A tyrosine on a loop of flagellin N-methylase from Ruminococcus lay against the first helix of the starting design, a 78-residue minibinder. Around it, the target presented leucines, a phenylalanine and many acidic side chains. All structures and binding effects described here were computed, and none was measured.

Target sequence: MLRKILSPETCAACRLCCGFDCTDTWEFPVLPQETVEAMHRMGVSPKLVPAGEEQTFAAPPLRGEELFFCPMLCETGCTMGSEKPFDCKVWPFRMMRDLAGNVRVAVAGYCPGMERYTDEQLETFLAEEGLGKLLLAYAAEHPAHVKPYSKEYRFLNV

Starting binder sequence: NPRLRMEIFLFKMKHKFFARLFKEPHPYKKEIEKKFEKIKKKYRKLLEKNADNKEKRREIYREFREAVEEFKEAVESQ

Here is the predicted structure of the unmutated complex.
Amino acid sequence: MLRKILSPETCAACRLCCGFDCTDTWEFPVLPQETVEAMHRMGVSPKLVPAGEEQTFAAPPLRGEELFFCPMLCETGCTMGSEKPFDCKVWPFRMMRDLAGNVRVAVAGYCPGMERYTDEQLETFLAEEGLGKLLLAYAAEHPAHVKPYSKEYRFLNV
Amino acid sequence: NPRLRMEIFLFKMKHKFFARLFKEPHPYKKEIEKKFEKIKKKYRKLLEKNADNKEKRREIYREFREAVEEFKEAVESQ
Repeated sequence: MLRKILSPETCAACRLCCGFDCTDTWEFPVLPQETVEAMHRMGVSPKLVPAGEEQTFAAPPLRGEELFFCPMLCETGCTMGSEKPFDCKVWPFRMMRDLAGNVRVAVAGYCPGMERYTDEQLETFLAEEGLGKLLLAYAAEHPAHVKPYSKEYRFLNV
Repeated sequence: NPRLRMEIFLFKMKHKFFARLFKEPHPYKKEIEKKFEKIKKKYRKLLEKNADNKEKRREIYREFREAVEEFKEAVESQ
């Protein structure tokens, strides 16, 4: 989905999106049932908690000092491949609620693979690939994937 | 693996600090960045020195978070 602007090899080397700060549990990916089933087929059964009508990782206890790393991450990167949940497929883009309560498209400010693009370039990409419309349509159908407001993200016009 | 995890932590903590402090270029950003890098350098050394001691590393991570919060308060009080 994002291969034209962000290579899988860059993400496998970086791994920033796979290390979570447990003080911000909304950063954990939302895991649709098919993703949970795929993880089970791969022999991984992490602890899960509800995320709306779907699930997400349960934060490990007493780990606020260091990051919690996704259980599907191995030495060569994410083992999910094409079975990645939507949240991971569209990283670093997010569907995020602004302060007025409107669902908008946002981009993470800390993804090194995206630092070379201006907001205008990213907005052009979202429009030309139809990804902006896809993100907003997905958010309407799957409200659990809408993130709360965060200053760490920048809203983009779609 | 432990080194990569440490570098990811330090990178994310720096980004969270500046994102929460201000969103756009700030006239004092370069001075604040220099001071933040000194904090990072101190704690990177401590984590590297204690690579084999899991309990000590957890304490060092906690101390880093406290140092960053104190620095944030100092910057915001100006």

The binder's helix 1 ran past target L16, F69 and that tyrosine, Y110, and aimed its basic side chains at target D21, D24, E27 and E152. Helix 3 faced the target loop around R63 to E66. Each round mutated the baseline, meaning the best design so far, and was compared with it.

## Round 1: K12R and R58W

Mutating the binder with K12R and R58W caused a large predicted loss. Binder K12 had formed a salt bridge with target E27, hydrogen-bonded to the G19 backbone and rested against Y110. On helix 3, R58 had sat near the like charge of target R63. The variant could not be placed reliably, leaving its new contacts unknown. Arginine preserved the charge at position 12, but its broader tip, or the bulky tryptophan, may have fitted poorly.

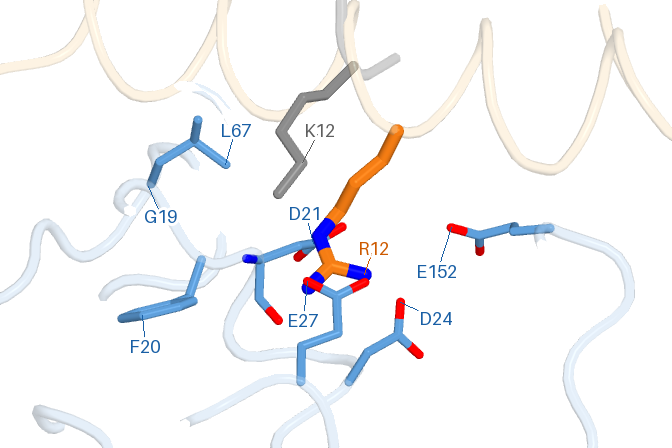
K12R near target G19, D21 and E27, with the variant laid onto the earlier pose, the old side chain gray, the new one orange and target residues blue. These views use one predicted model apiece and draw its polar contacts as dashes; some don't hold up in repeat predictions, and the text doesn't count them.

## Round 2: K12E and Y61W

With K12E and Y61W, predicted binding was sharply reduced, and no dependable pose emerged. Glutamate put a negative charge where binder K12 had paired with target E27, so repulsion was a plausible cause. Tryptophan also enlarged the helix 3 ring that had lain against target E65 and E66, and the two effects could not be separated.

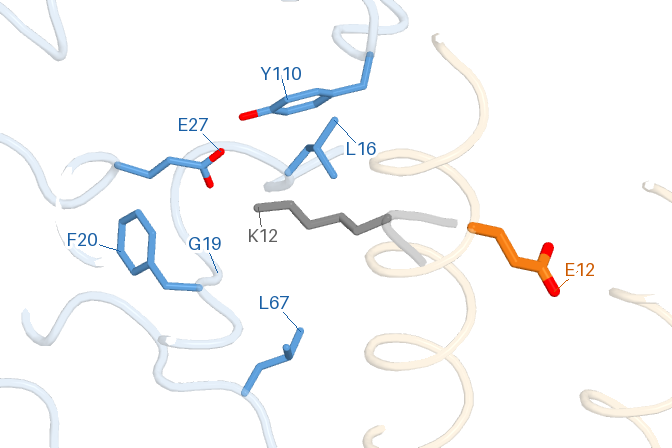
K12E with target L16, G19, E27 and Y110.

## Round 3: R5K and R20K

The pair R5K and R20K reduced predicted binding. In helix 1, R5 had leaned on target F69, while R20 had made salt bridges with target D24 and E152. Lysine kept both charges but shortened the reach and removed arginine's flat guanidinium group. With the variant's placement uncertain, the contacts could not show which change mattered.

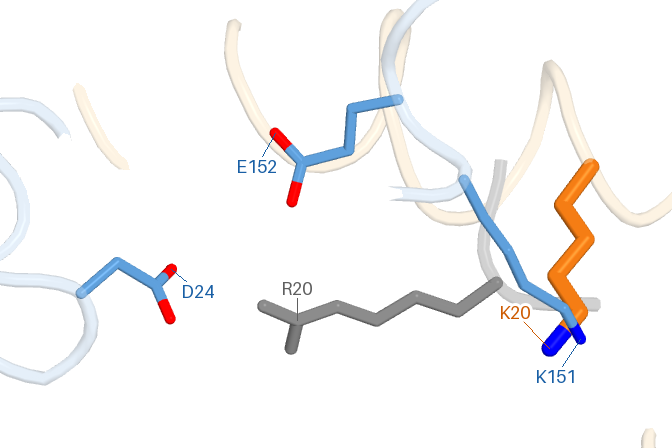
R20K near target D24, K151 and E152, with the variant laid onto the earlier pose.

## Round 4: H15Y

On its own, H15Y produced a large predicted loss. Binder H15, in helix 1, had nestled against target G109 and Y110, whereas the tyrosine variant found no convincing position on the target. A larger, rigid ring may have been hard to accommodate beside this loop.

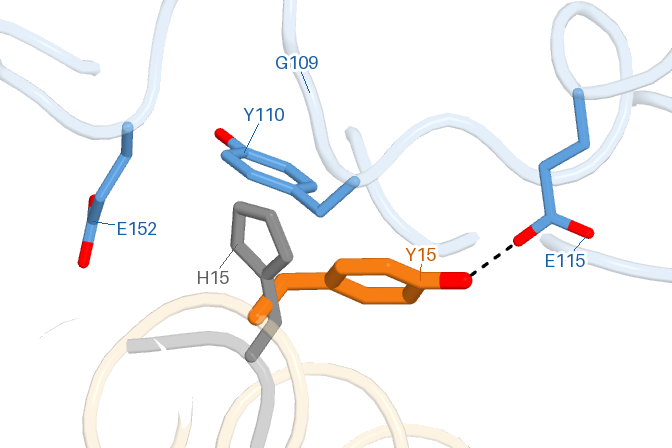
H15Y with target G109, Y110, E115 and E152.

## Round 5: H15G and K23M

Predicted binding after H15G and K23M was greatly reduced, and the modelled arrangement was unreliable. Glycine removed the side chain that had met target G109 and Y110, and it also tends to destabilize helices. Binder K23, in the loop after helix 1, had only grazed target K151. Glycine therefore seemed the likelier cause, although it was not tested alone.

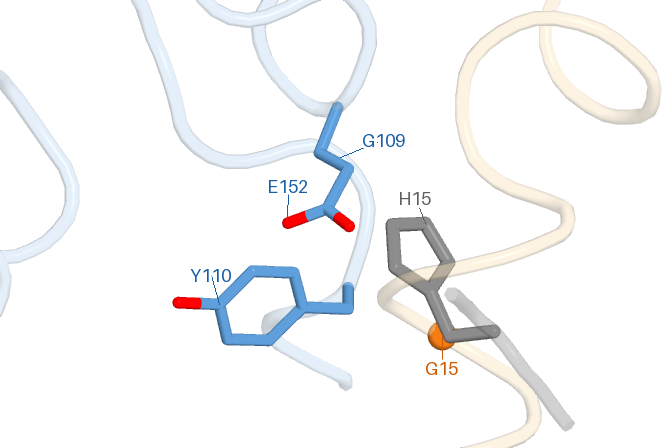
H15G with target G109, Y110 and E152.

## Round 6: R58Q and R65K

Two helix 3 mutations, R58Q and R65K, led to a large predicted loss. Glutamine removed a positive charge near target R63, which might ordinarily help. Binder R65, however, had bridged to target D21 and both touched E65 and hydrogen-bonded to its backbone. Lysine may have been unable to span these partners, but there was no trustworthy pose in which to check.

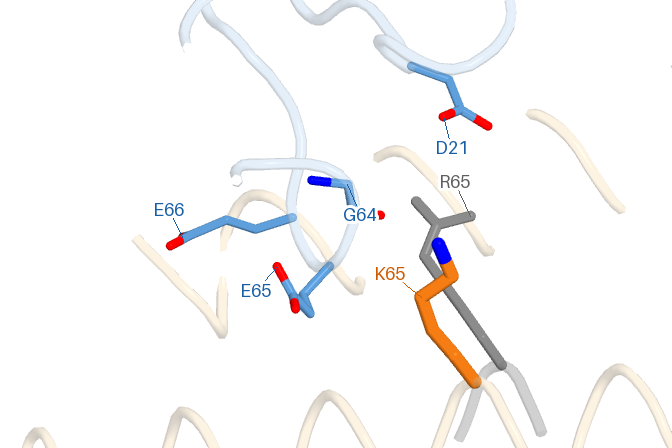
R65K near target D21, E65 and E66, with the variant laid onto the earlier pose.

## Round 7: K12T and H15V

Combining K12T with H15V reduced predicted binding and left the binder's position unresolved. Threonine lacked the length and charge with which K12 had reached target E27, and valine replaced the ring that had lain against target G109 and Y110. Both new residues branch close to the backbone, which could also have weakened helix 1. The starting design remained the baseline.

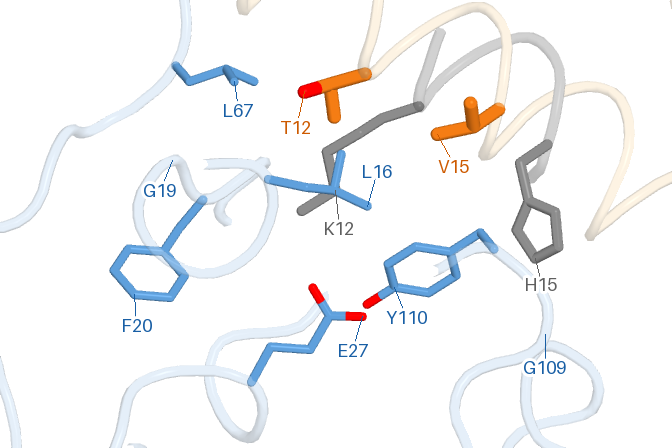
K12T and H15V with target G19, E27, G109 and Y110.

## Round 8: F11Q

F11Q improved predicted binding. In helix 1, phenylalanine had contacted target L16 and Y110, and glutamine kept only L16. One turn along, binder H15 left target G109, gained packing against L16 and P112, and formed a hydrogen bond to E115. Binder L4 lost touch with target R15, as did binder K16's packing with target D21.

Removing the ring may have let the histidine settle into a better position, outweighing those losses. This variant became the baseline.

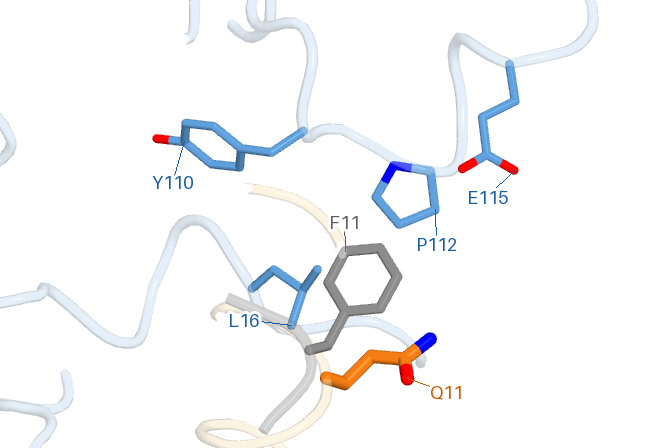
F11Q with target L16, Y110, P112 and E115.

## Round 9: R20T and R65E

A round with R20T and R65E brought a predicted loss. Threonine still touched target K151 and E152 but could not keep R20's salt bridge to E152. Binder R65 had paired with target D21 and E66 in this baseline, while glutamate held no lasting contact. Binder K12 and K16 also lost their bridges to target E27 and D24, respectively. Making the binder more negative probably suited this acidic surface poorly.

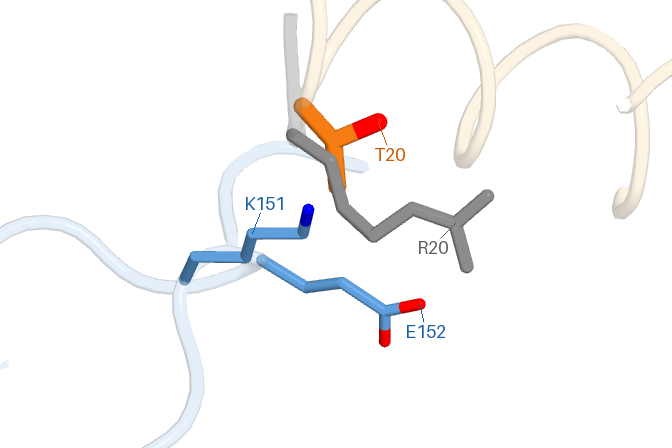
R20T with target K151 and E152.

## Round 10: K16V and K54E

When K16V and K54E were introduced, predicted binding was reduced. From helix 1, binder K16 had made salt bridges with target D21, D24, E27 and E152. Valine retained only the packing against Y110. On helix 3, K54 had merely brushed target R63, and glutamate made no persistent contact. Binder R65 also lost its bridge to target E66. Leaving the acidic cluster without its lysine was the likeliest explanation.

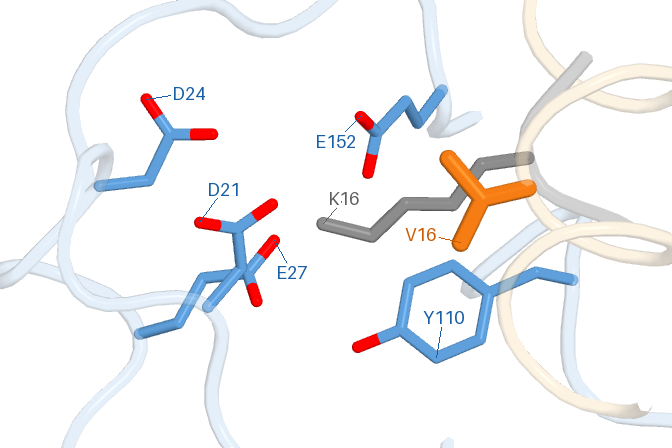
K16V with target D21, D24, E27, Y110 and E152.

## Round 11: R20N and R58M

R20N together with R58M gave a predicted loss. Asparagine touched target E152 but gave up R20's salt bridge and its contact with K151. Methionine lay against target E65 and E66, where R58 had only skimmed L62. That added packing apparently did not compensate, particularly as binder K16 lost its bridge to target D21 and binder R65 its bridge to target E66.

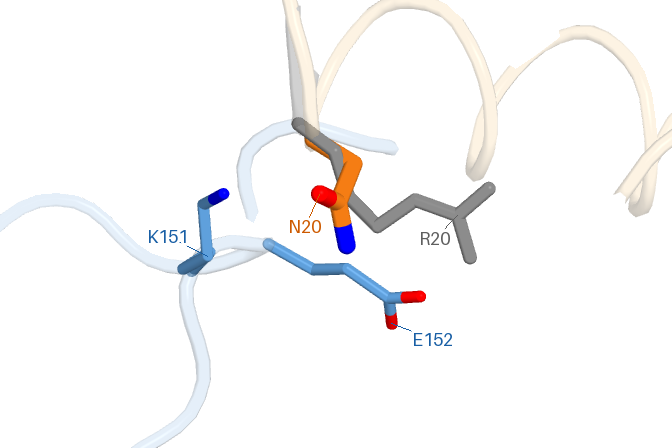
R20N with target K151 and E152.

## Round 12: H15R and V75A

H15R and V75A left predicted binding essentially unchanged, so the baseline stayed. Arginine preserved histidine's packing against target Y110 and P112, lost L16, and exchanged the hydrogen bond to E115 for a salt bridge. A flexible side chain able to reach that glutamate thus seemed an acceptable substitute. Binder position 75, on helix 3, did not engage the target in either form.

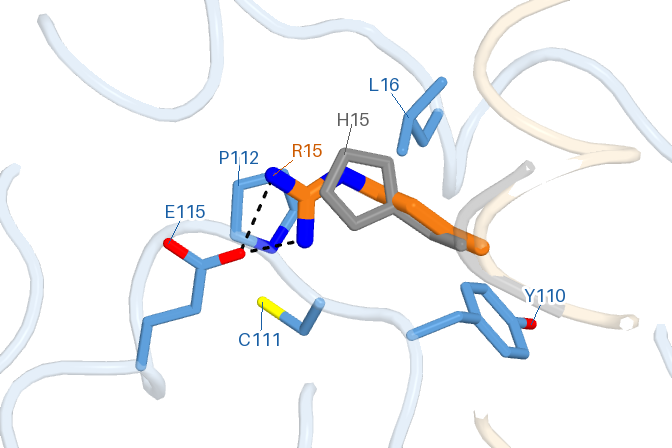
H15R with target L16, Y110, P112 and E115.

## Round 13: M6E and K54P

After M6E and K54P, predicted binding was about the same. Binder M6, in helix 1, had lightly touched target E65, and glutamate lost that contact. Proline stayed at the fringe, near target R63 and G64. Binder R5 gained a bridge to target E65 while binder K16 lost one to target D21, among changes that may have cancelled out. Neither mutation was kept.

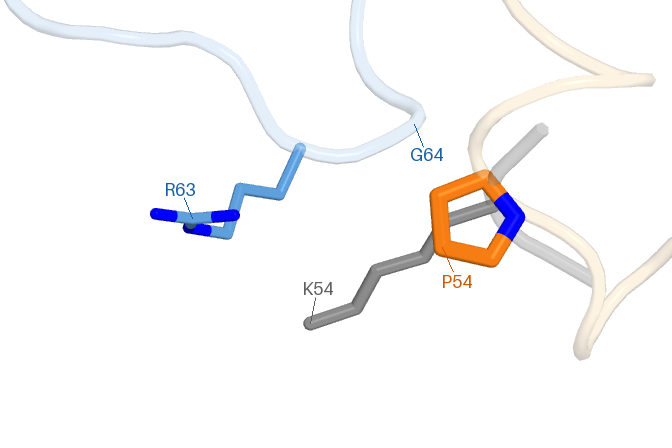
K54P with target R63 and G64.

## Round 14: K16P and R57L

The mutations K16P and R57L strongly reduced predicted binding, and no credible complex was obtained. Proline removed the lysine serving target D21, D24, E27 and E152, and probably distorted helix 1 because it lacks a backbone hydrogen-bond donor. Leucine also removed the charge that had linked R57, on helix 3, to target E65. Either could have contributed.

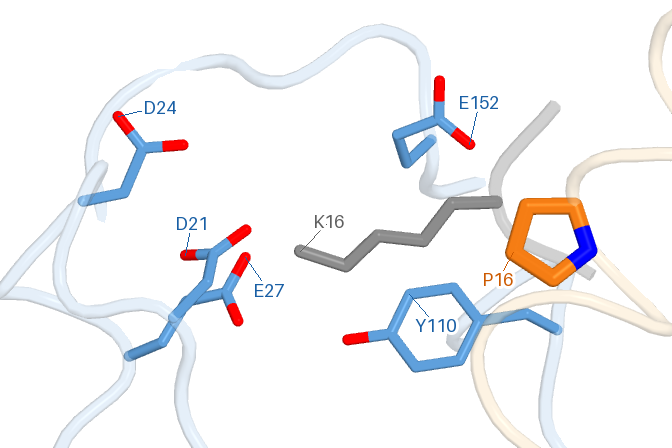
K16P with target D21, D24, E27, Y110 and E152.

## Round 15: H15K and R20M

With H15K and R20M, predicted binding was effectively unchanged. Lysine touched target Y110 and bridged to E115, although it lost histidine's contacts with L16 and P112. Methionine kept R20's packing against target K151 and E152 without the salt bridge, and binder K16 lost its bridge to target D24. Position 20 could apparently do without a charge, at least in this combination. The F11Q design remained the baseline.

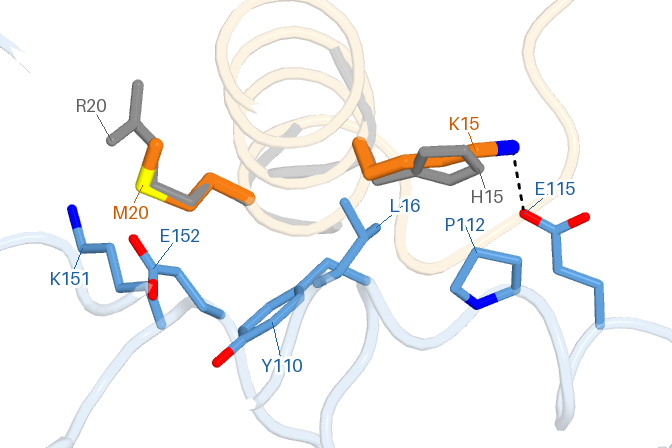
H15K and R20M with target Y110, E115, K151 and E152.

## Round 16: Q11K and K23H

Introducing Q11K and K23H yielded a predicted gain. Lysine rested on target L16 as glutamine had, consistent with a preference for a slender, flexible side chain at binder position 11. Binder K23 had hydrogen-bonded to the backbones of target K151 and Y153, and histidine kept only the K151 bond. These contacts did not explain the gain, and neither mutation could be credited alone. Both entered the baseline.

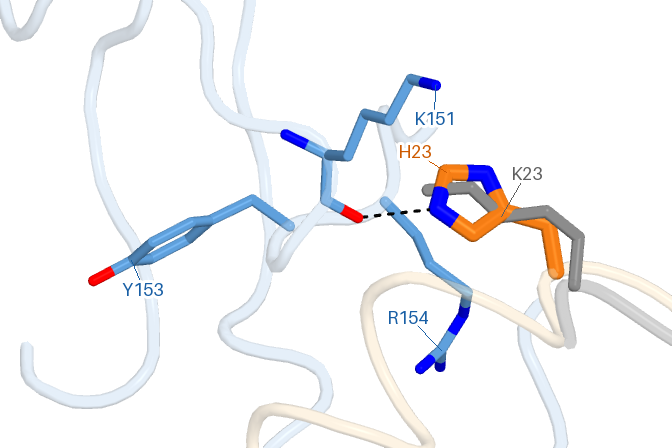
K23H with target K151, Y153 and R154.

## Round 17: F18Y and L21I

Predicted binding with F18Y and L21I was improved. Neither helix 1 position held a steady contact with the target before or after. Nearby, binder H23 shifted its backbone hydrogen bond from target K151 to Y153 and packed against K151, while binder K16 regained packing with target D21. Binder K12 lost contact with target Y110, and binder R20 its packing with target E152. The effect was presumably indirect, perhaps a small adjustment of the helix. Both mutations were carried forward.

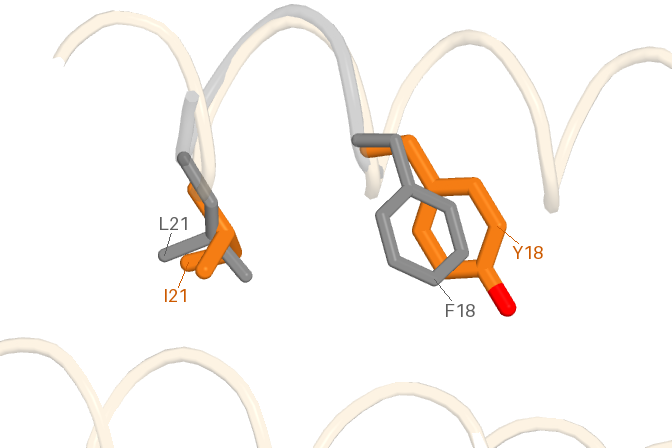
F18Y and L21I, with no target residue close enough to be drawn.

## Round 18: K12I

The single mutation K12I caused a large predicted loss. Isoleucine still touched target L16 and L67 and lay against G19, but it could make neither lysine's salt bridge to E27 nor its hydrogen bonds to the L16 and G19 backbones. Binder K16 also lost its bridge to target D24 and its packing with D21. Hydrophobic contact alone was evidently insufficient. Together with the arginine, glutamate and threonine variants, this suggested a need for both the shape and the charge of lysine.

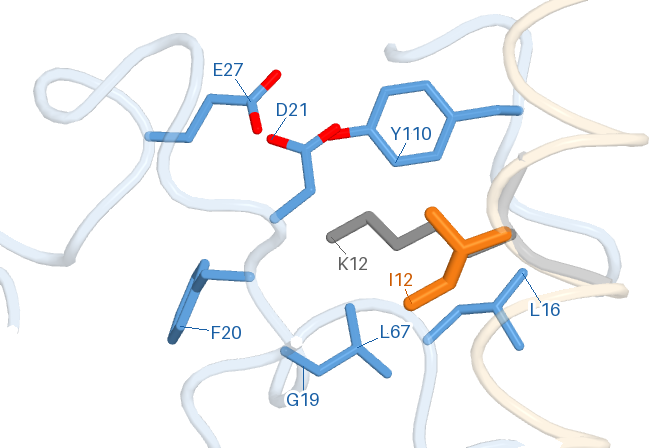
K12I with target L16, G19, E27 and L67.

## What the target wants from a binder

The best design came from round 17 and carried F11K, F18Y, L21I and K23H. Its modelled interface was confident, and its predicted binding was greatly improved over the start.

Final binder sequence: NPRLRMEIFLKKMKHKFYARIFHEPHPYKKEIEKKFEKIKKKYRKLLEKNADNKEKRREIYREFREAVEEFKEAVESQ

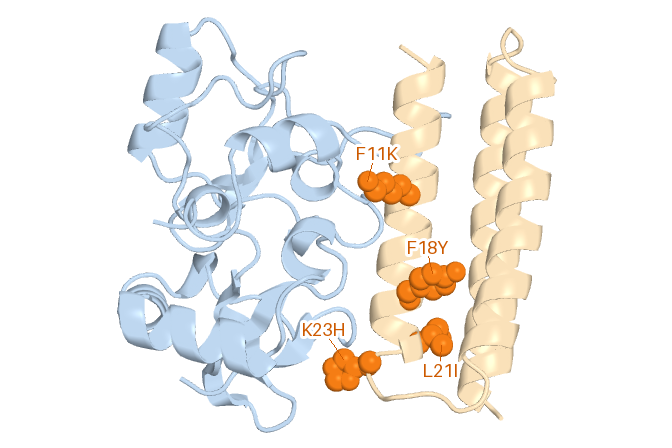
The final complex, with the target pale blue, the binder pale orange and side chains that differ from the start shown as orange spheres.

The predictions favored a helix carrying lysines at positions 12 and 16. Binder K12 joined target E27 to the backbones of L16 and G19, while binder K16 served the acidic cluster around target D24, E27 and E152. Every variant that replaced either lysine did worse, although only K12I did so without a second mutation.

Beside target L16, binder position 11 did better with glutamine or lysine than with phenylalanine. Position 15 suited a side chain that could lie against target Y110 and donate a hydrogen bond to E115: histidine, arginine or lysine. Binder R5, I8 and F9 supplied packing around target F69 and L67, and binder R20 and H23 met the region around target K151. On helix 3, the favored design retained Y61 against target G64 to E66 and R65 opposite target D21, though neither was tested alone.

The predictions argued against tyrosine at binder position 15 and, less directly, against glycine or valine there, proline at 16 and glutamate at 12 or 65. Above all, they favored keeping the binder's positive charges within reach of the target's acidic cluster.